User: What sort of surface does this minibinder cover on its target, a plasmid pRiA4b ORF-3 family protein from Kangiellaceae?

Target: MSTKTQHMLHLHIELEHLNLPVWRDILIDPNANLEDLHYSIQAIFGWEDYQQHEFQINGKRYGYIDPEGDGDEKWLNEANIAITDVLKNKDDSIEYTYDFADHWHHKITFVGFSDTQSDSYVECIDGKNACPPEDAGGVAGYEHLLNVLRSPNHFEHDEVSTWFGEGFSPNRFSIAEANTSLQDSFSYEDE

Starting binder: MELTESEQRFFDRAVDVAAKEMPGLSHDEHVRIVRDALEKYRDTNPRVKMEPYRRTLEAVRRRARALR

Structure prediction before any mutation:
Amino acid sequence: MSTKTQHMLHLHIELEHLNLPVWRDILIDPNANLEDLHYSIQAIFGWEDYQQHEFQINGKRYGYIDPEGDGDEKWLNEANIAITDVLKNKDDSIEYTYDFADHWHHKITFVGFSDTQSDSYVECIDGKNACPPEDAGGVAGYEHLLNVLRSPNHFEHDEVSTWFGEGFSPNRFSIAEANTSLQDSFSYEDE
Amino acid sequence: MELTESEQRFFDRAVDVAAKEMPGLSHDEHVRIVRDALEKYRDTNPRVKMEPYRRTLEAVRRRARALR
């Protein structure tokens, strides 16, 4: 049974400043907003949204607005901005930062429209290398942890290895795992 | 209160967030704050499954600001 063809936004999302390039390519519904994009990034990078984030676009900052808060945050409401409002032409880019202590900076580039036979709202179609885990300590912290992991005689080696978990590799990427995470993020049928 | 496996993993990490945000409170108080917030938001039937967790964390942060 063939799936219907869908016209999707193709975005390239690159985590900046690491020695190993860490990136993901996604196809996302053309009606999606920045809030949907935020949740997609969290899923494909293996993060769990415990920290704050923002989009920086043409000098403006967009983020989460707490409906029960005082409403005077420094951000514009990301839920009100369609991706196509801010990424209009091929190679247009915007910036996304997750965790204001660790400063995980991303560049999000509009590659173009692409056809897919998937009926998913968002799909990961390619990627490279593992994302740094939560609380890795930013670029410098992560690079240190990797150096310890590669040094079996380092006095912290066993603790760091346990912290990363069995089977971790900085070069590992699985499209299937990324898409499972996306499906978990956007599924409403969990009962 | 029964938690799904996903909710339990989130709960444990949210208690860590509460402890970082409100270091003057006890562990039992952190647990209670997170539990109350999660119970409030878990039944909202969201389009994005992570939305109740995001709202729970924001409630924790709101509580922390109020204590200052």

Advisor: The 68-residue binder covers an acidic patch made mostly of loops and helices, where the target's Asp36, Glu48, Asp49, Asp66 and Glu68 lie among its aromatic Tyr39, Tyr50, Tyr64, Phe186 and Tyr188. All structures and outcomes here are computed, with no experimental support. Each candidate carries replacements in the binder and is compared with the template, the best design so far.

User: Val48 rests against the target's Tyr39 and Phe186, and Leu57 against its Tyr50. What happens to binding with valine 48 to methionine and leucine 57 to glutamate?

Advisor: Predicted binding decreases sharply, and the binder cannot be placed reliably. Glutamate may be unwelcome near so many acids, or methionine may not fit, but their effects cannot be separated. The template stays.

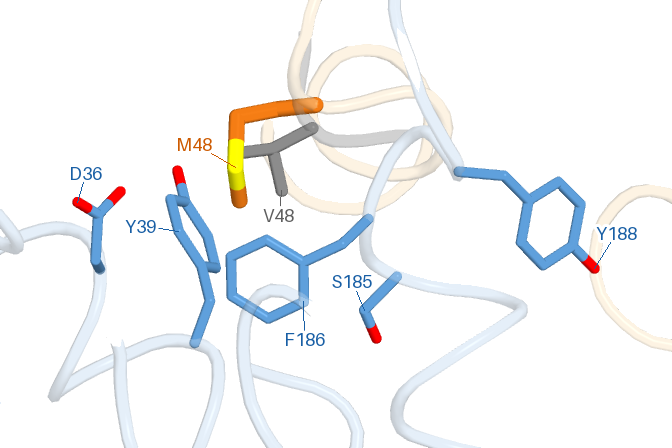
Valine 48 to methionine near target Tyr39 and Phe186, with the old side chain gray, the new one orange and target residues blue. These views use one predicted model apiece and draw its polar contacts as dashes; the text follows the consensus of the predictions, so the two can differ.

User: Pro46, in the binder's loop, grazes target Tyr188. Assuming proline 46 to arginine, is binding predicted to drop?

Advisor: No, it's predicted to rise, and this candidate becomes the template. Arg46 only brushes target Tyr188 and Glu189, while binder Lys49 loses contact with target Ser187. These contacts explain little, though a positive charge may suit the target's acidic tail.

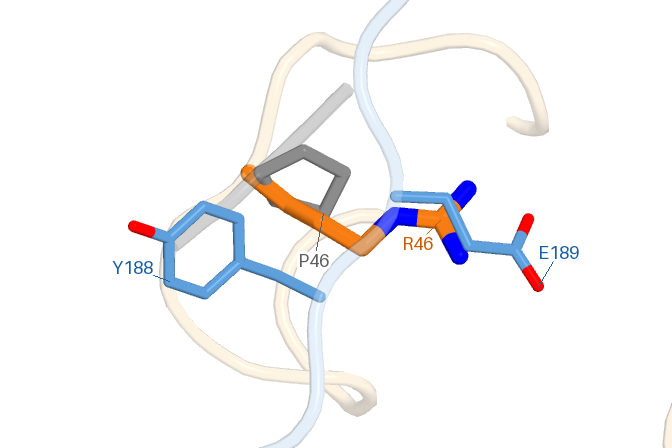
Proline 46 to arginine beside target Tyr188 and Glu189.

User: Lys40, in the binder's second helix, forms a salt bridge with target Glu68. Is lysine 40 to leucine likely to hurt?

Advisor: No, the predicted interaction stays about the same, and the template keeps lysine. Leucine makes no lasting target contact. The bridge may be dispensable here because other binder residues also hold Glu68.

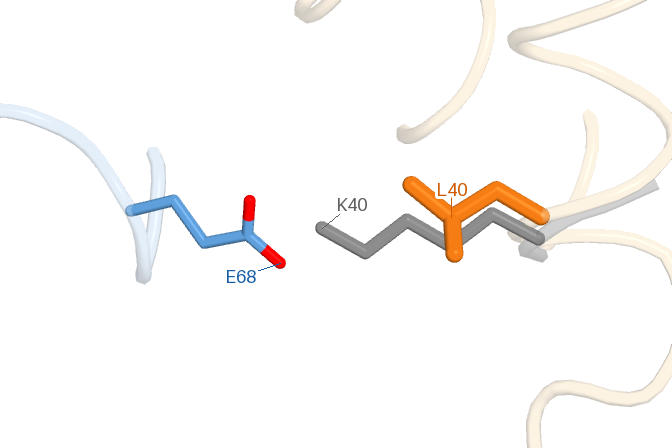
Lysine 40 to leucine near target Glu68.

User: Arg9, in the first helix, pairs with target Glu48. Would binding be better or worse after arginine 9 to glutamine?

Advisor: Neither, it's expected to be similar, so Arg9 stays. Glutamine gives up the salt bridge and just grazes target Tyr50, suggesting that this charge pair contributes little.

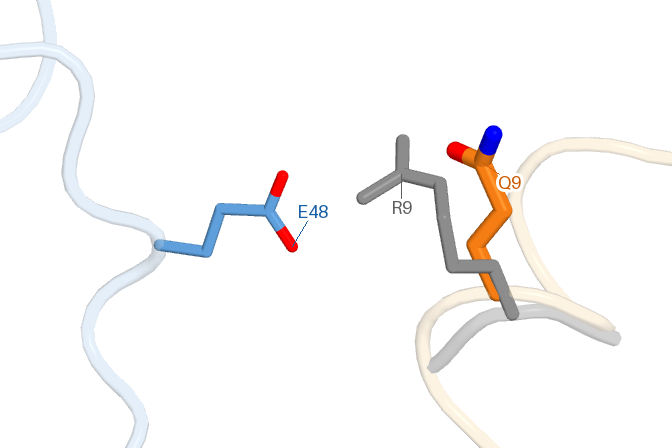
Arginine 9 to glutamine near target Glu48.

User: Glu58, in the third helix, lies against target Tyr64 and close to target Asp66. What happens with glutamate 58 to alanine?

Advisor: Predicted binding increases, and alanine joins the template. It touches both target residues, and the likely benefit is relief from repulsion by Asp66. Elsewhere, binder Arg47 gains a salt bridge to target Glu35, while binder Met50 and Glu51 lose contacts with target Tyr39.

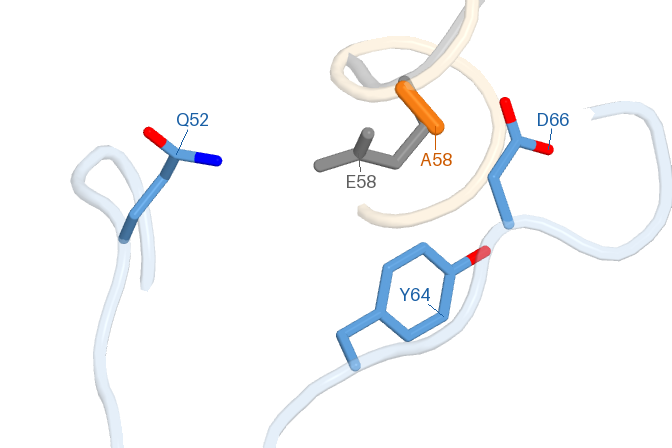
Glutamate 58 to alanine beside target Gln52, Tyr64 and Asp66.

User: Arg47 now bridges the target's Glu35 and Asp36, and Ala58 touches its Tyr64 and Asp66. Given arginine 47 to histidine and alanine 58 to tyrosine, is binding predicted to drop?

Advisor: Yes, it's predicted to drop steeply, with no trustworthy bound arrangement, so neither is kept. Histidine is shorter than arginine and mostly neutral, and tyrosine may crowd the space alanine occupies. Either could be responsible.

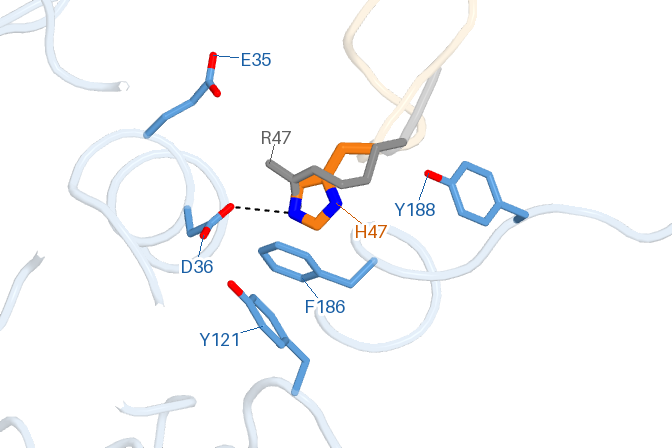
Arginine 47 to histidine near target Glu35, Asp36 and Phe186.

User: Lys20 skims target Gln51. In this template Arg46 leans on target Tyr188 and has a backbone hydrogen bond with target Asp190. Are lysine 20 to arginine and arginine 46 to leucine likely to hurt?

Advisor: Yes, the predicted harm is large, and the template stands. Arg20 still skims Gln51, while Leu46 only brushes target Ser187 and Glu189. Binder Met50 and Glu51 regain target Tyr39, but binder Arg47 and Arg54 lose their bridges to target Glu35 and Asp49, respectively. The loop replacement seems the likelier cause, though it isn't isolated.

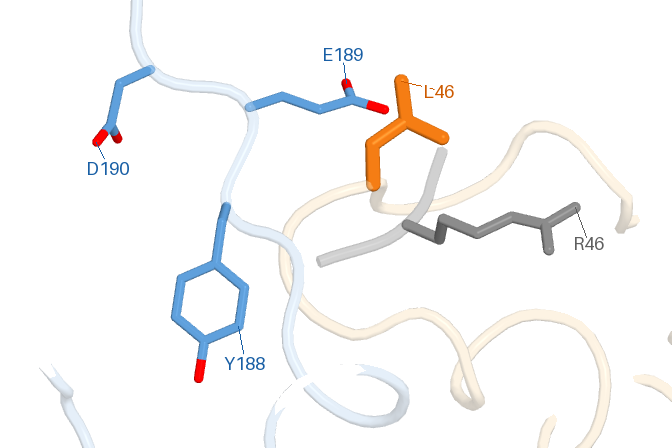
Arginine 46 to leucine beside target Tyr188, Glu189 and Asp190.

User: Asn45 hardly reaches target Asp190, and Leu57 sits on target Tyr50. Would binding be better or worse after asparagine 45 to proline and leucine 57 to phenylalanine?

Advisor: Far better, by prediction, and both enter the template. Pro45 has no stable target contact, while Phe57 lies against target Asp49 and Tyr50. Binder Arg9 and Arg13 gain bridges to target Glu48, although a few contacts go, including binder Phe10 against Tyr50. The aromatic ring may cover this surface more fully, and proline may stiffen the loop, but neither can take sole credit.

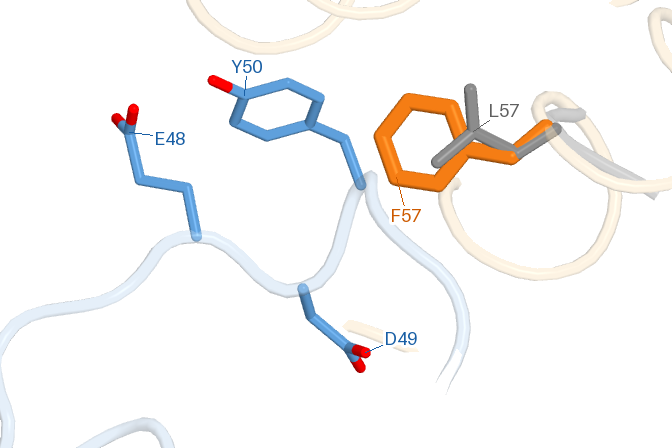
Leucine 57 to phenylalanine beside target Glu48, Asp49 and Tyr50.

User: Lys40 still pairs with target Glu68. What does lysine 40 to histidine do to binding?

Advisor: Modelled binding decreases greatly, so lysine remains. Histidine holds no steady target contact. Leucine lost the same bridge harmlessly on an earlier template, so that loss alone doesn't explain the result. Histidine itself or the changed background may matter.

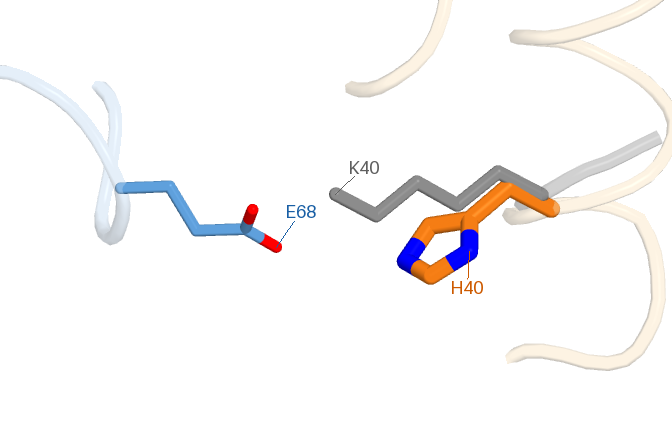
Lysine 40 to histidine near target Glu68.

User: Arg46 rests on target Tyr188. With arginine 46 to asparagine, is binding predicted to drop?

Advisor: Yes, a large drop is predicted, and arginine is retained. Asn46 scarcely reaches Tyr188. Binder Arg13 switches from target Glu48 to Asp135, and binder Val17 leaves target Tyr50. Arginine's length and charge probably suit the target's tail better than a short, neutral amide.

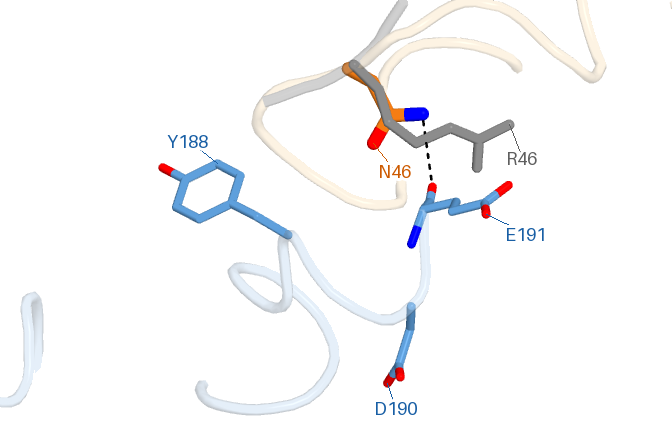
Arginine 46 to asparagine beside target Tyr188, Asp190 and Glu191.

User: Met50, in the third helix, contacts target Tyr39 in this template. Is methionine 50 to asparagine likely to hurt?

Advisor: Yes, it's expected to hurt badly, so Met50 stays. Asparagine only grazes target Tyr39 and Asp49, and binder Phe57 loses Asp49, among other shifts. A small polar group probably cannot cover the tyrosine ring as the longer, nonpolar methionine does.

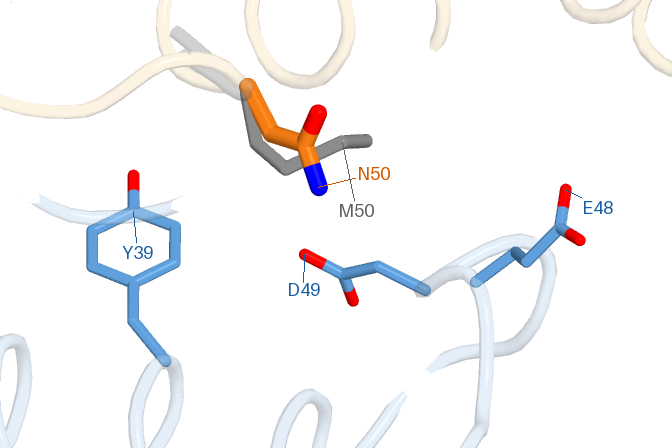
Methionine 50 to asparagine near target Tyr39, Glu48 and Asp49.

User: Arg46 lies on target Tyr188. Binder Lys49 forms a salt bridge with target Asp184 and a hydrogen bond, backbone to backbone, with target Ser185. Is binding better or worse after arginine 46 to histidine and lysine 49 to histidine?

Advisor: Worse, according to the prediction, and neither carries forward. The Tyr188 contact and the backbone bond survive, but the Asp184 bridge goes. Losing positive charge beside the acidic tail is a plausible cause, with each replacement's share unknown.

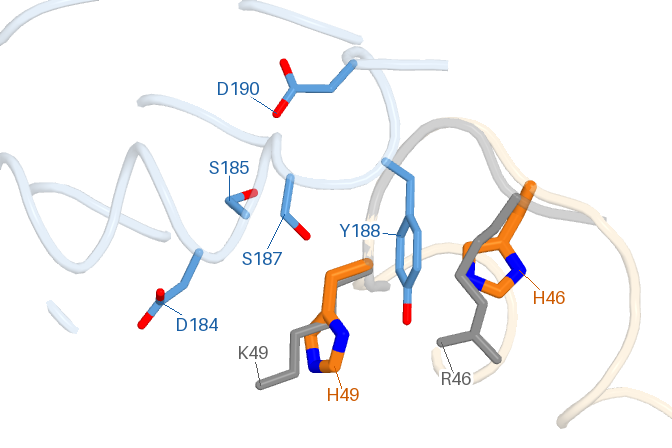
Arginine 46 and lysine 49, each to histidine, near target Asp184, Ser185 and Tyr188.

User: Val17, in the first helix, touches target Tyr50. What happens with valine 17 to methionine?

Advisor: Computed binding decreases, so the template keeps valine. Methionine touches Tyr50 too, leaving no clear explanation in the contacts. Its longer, more flexible chain may cost more to hold in place.

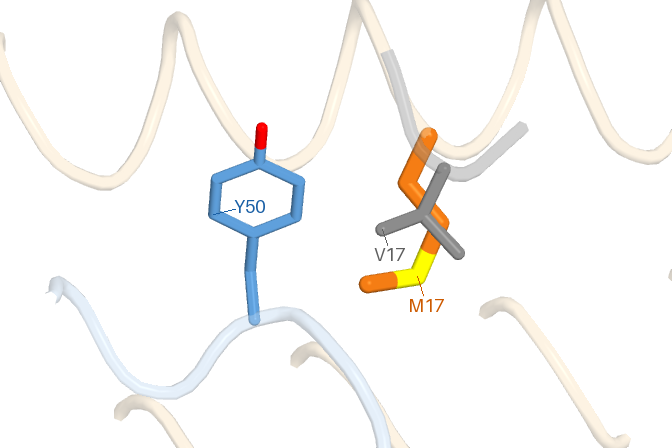
Valine 17 to methionine beside target Tyr50.

User: Ser6, in the same helix, has no persistent target contact. Assuming serine 6 to tyrosine, is binding predicted to drop?

Advisor: Yes, it's predicted to drop, and serine stays. Tyrosine finds no steady partner either, and binder Ala58 gains a contact with target Tyr64. The contacts don't account for the decline.

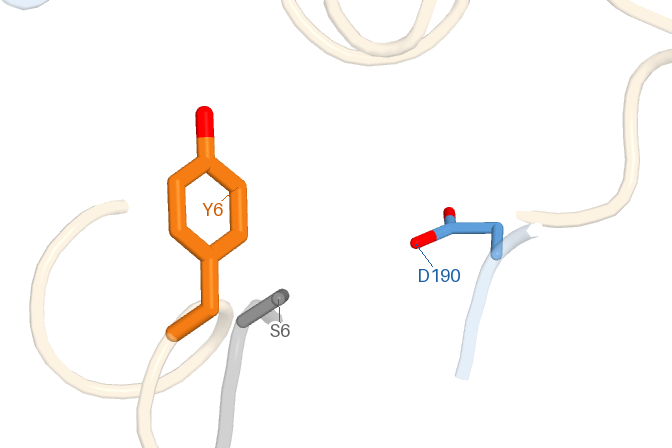
Serine 6 to tyrosine, shown with target Asp190.

User: Arg47 pairs with the target's Glu35 and Asp36, and Phe57 covers its Asp49 and Tyr50. Would arginine 47 to phenylalanine and phenylalanine 57 to tyrosine hurt?

Advisor: Yes, severely in the prediction, so the template is unchanged. Phe47 trades both salt bridges for contact with target Tyr121 and Phe186. Tyr57 keeps the same neighbors, while binder Arg54 loses its bridge to target Asp49 and gains a hydrogen bond to target His53. The lost charge pairs may explain it, although the added hydroxyl could contribute.

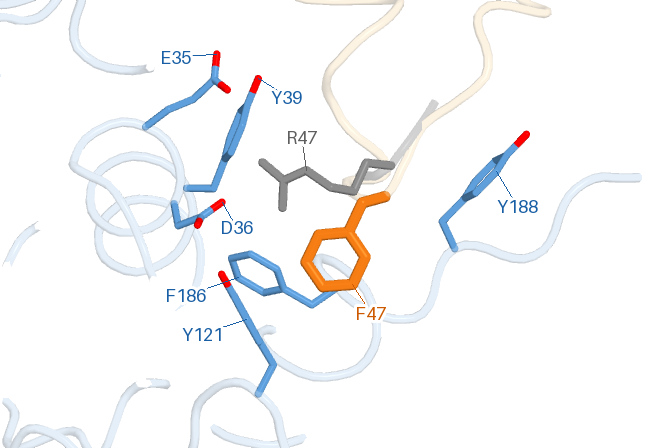
Arginine 47 to phenylalanine among target Glu35, Asp36, Tyr121 and Phe186.

User: Arg62, in the third helix, bridges target Asp66 and Glu68. Would binding be better or worse after arginine 62 to glycine?

Advisor: Far worse, as modelled, and Arg62 is kept. Glycine makes no lasting target contact, and binder Phe57 loses target Asp49. Removing two salt bridges probably matters, and glycine may also loosen the helix.

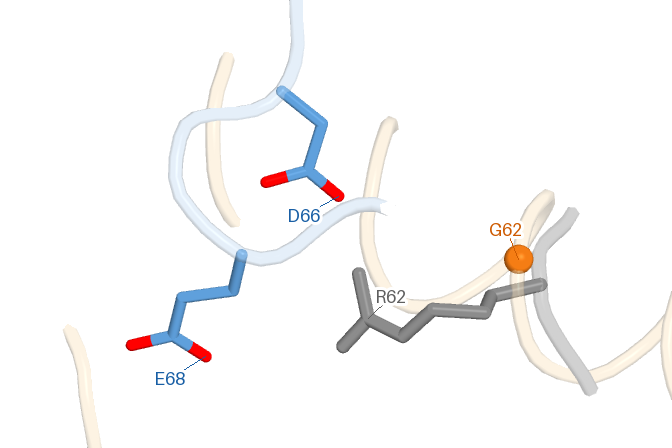
Arginine 62 to glycine near target Asp66 and Glu68.

User: Which design is best overall?

Advisor: The template carrying asparagine 45 to proline, proline 46 to arginine, leucine 57 to phenylalanine and glutamate 58 to alanine. It is predicted to bind far better than the start, with a confidently modelled interface.

Its sequence: MELTESEQRFFDRAVDVAAKEMPGLSHDEHVRIVRDALEKYRDTPRRVKMEPYRRTFAAVRRRARALR

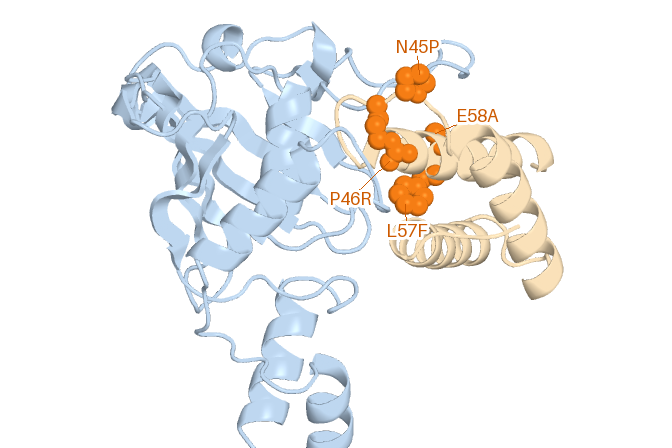
The final complex, with the target pale blue, the binder pale orange and side chains that differ from the start as orange spheres.

User: What does this target want from a binder?

Advisor: The predictions favor long, positive side chains facing its acids. Binder Arg47 meets target Glu35 and Asp36, Arg62 meets target Asp66 and Glu68, Lys49 meets target Asp184, and Arg46 lies on target Tyr188 in the acidic tail. Support for Arg47 and Lys49 comes only from paired replacements. Binder Arg54 also bridges target Glu35, Asp49 and Glu78, though no candidate varies it.

Between those charges, they favor nonpolar binder residues: Val48 and Met50 against target Tyr39, Val17 and Phe57 against target Tyr50, and a small, neutral Ala58 beside target Asp66. The gain with Phe57 comes together with Pro45 in the loop.

They disfavor an acid at binder position 58, asparagine at 46 or 50, glycine at 62, histidine at 40, and the bulkier tyrosine at 6 or methionine at 17. Salt bridges also appear unequal: those from binder positions 9 and 40 can go at little predicted cost on an early template, whereas every candidate that gives up Arg47 or Arg62 is predicted to bind far worse.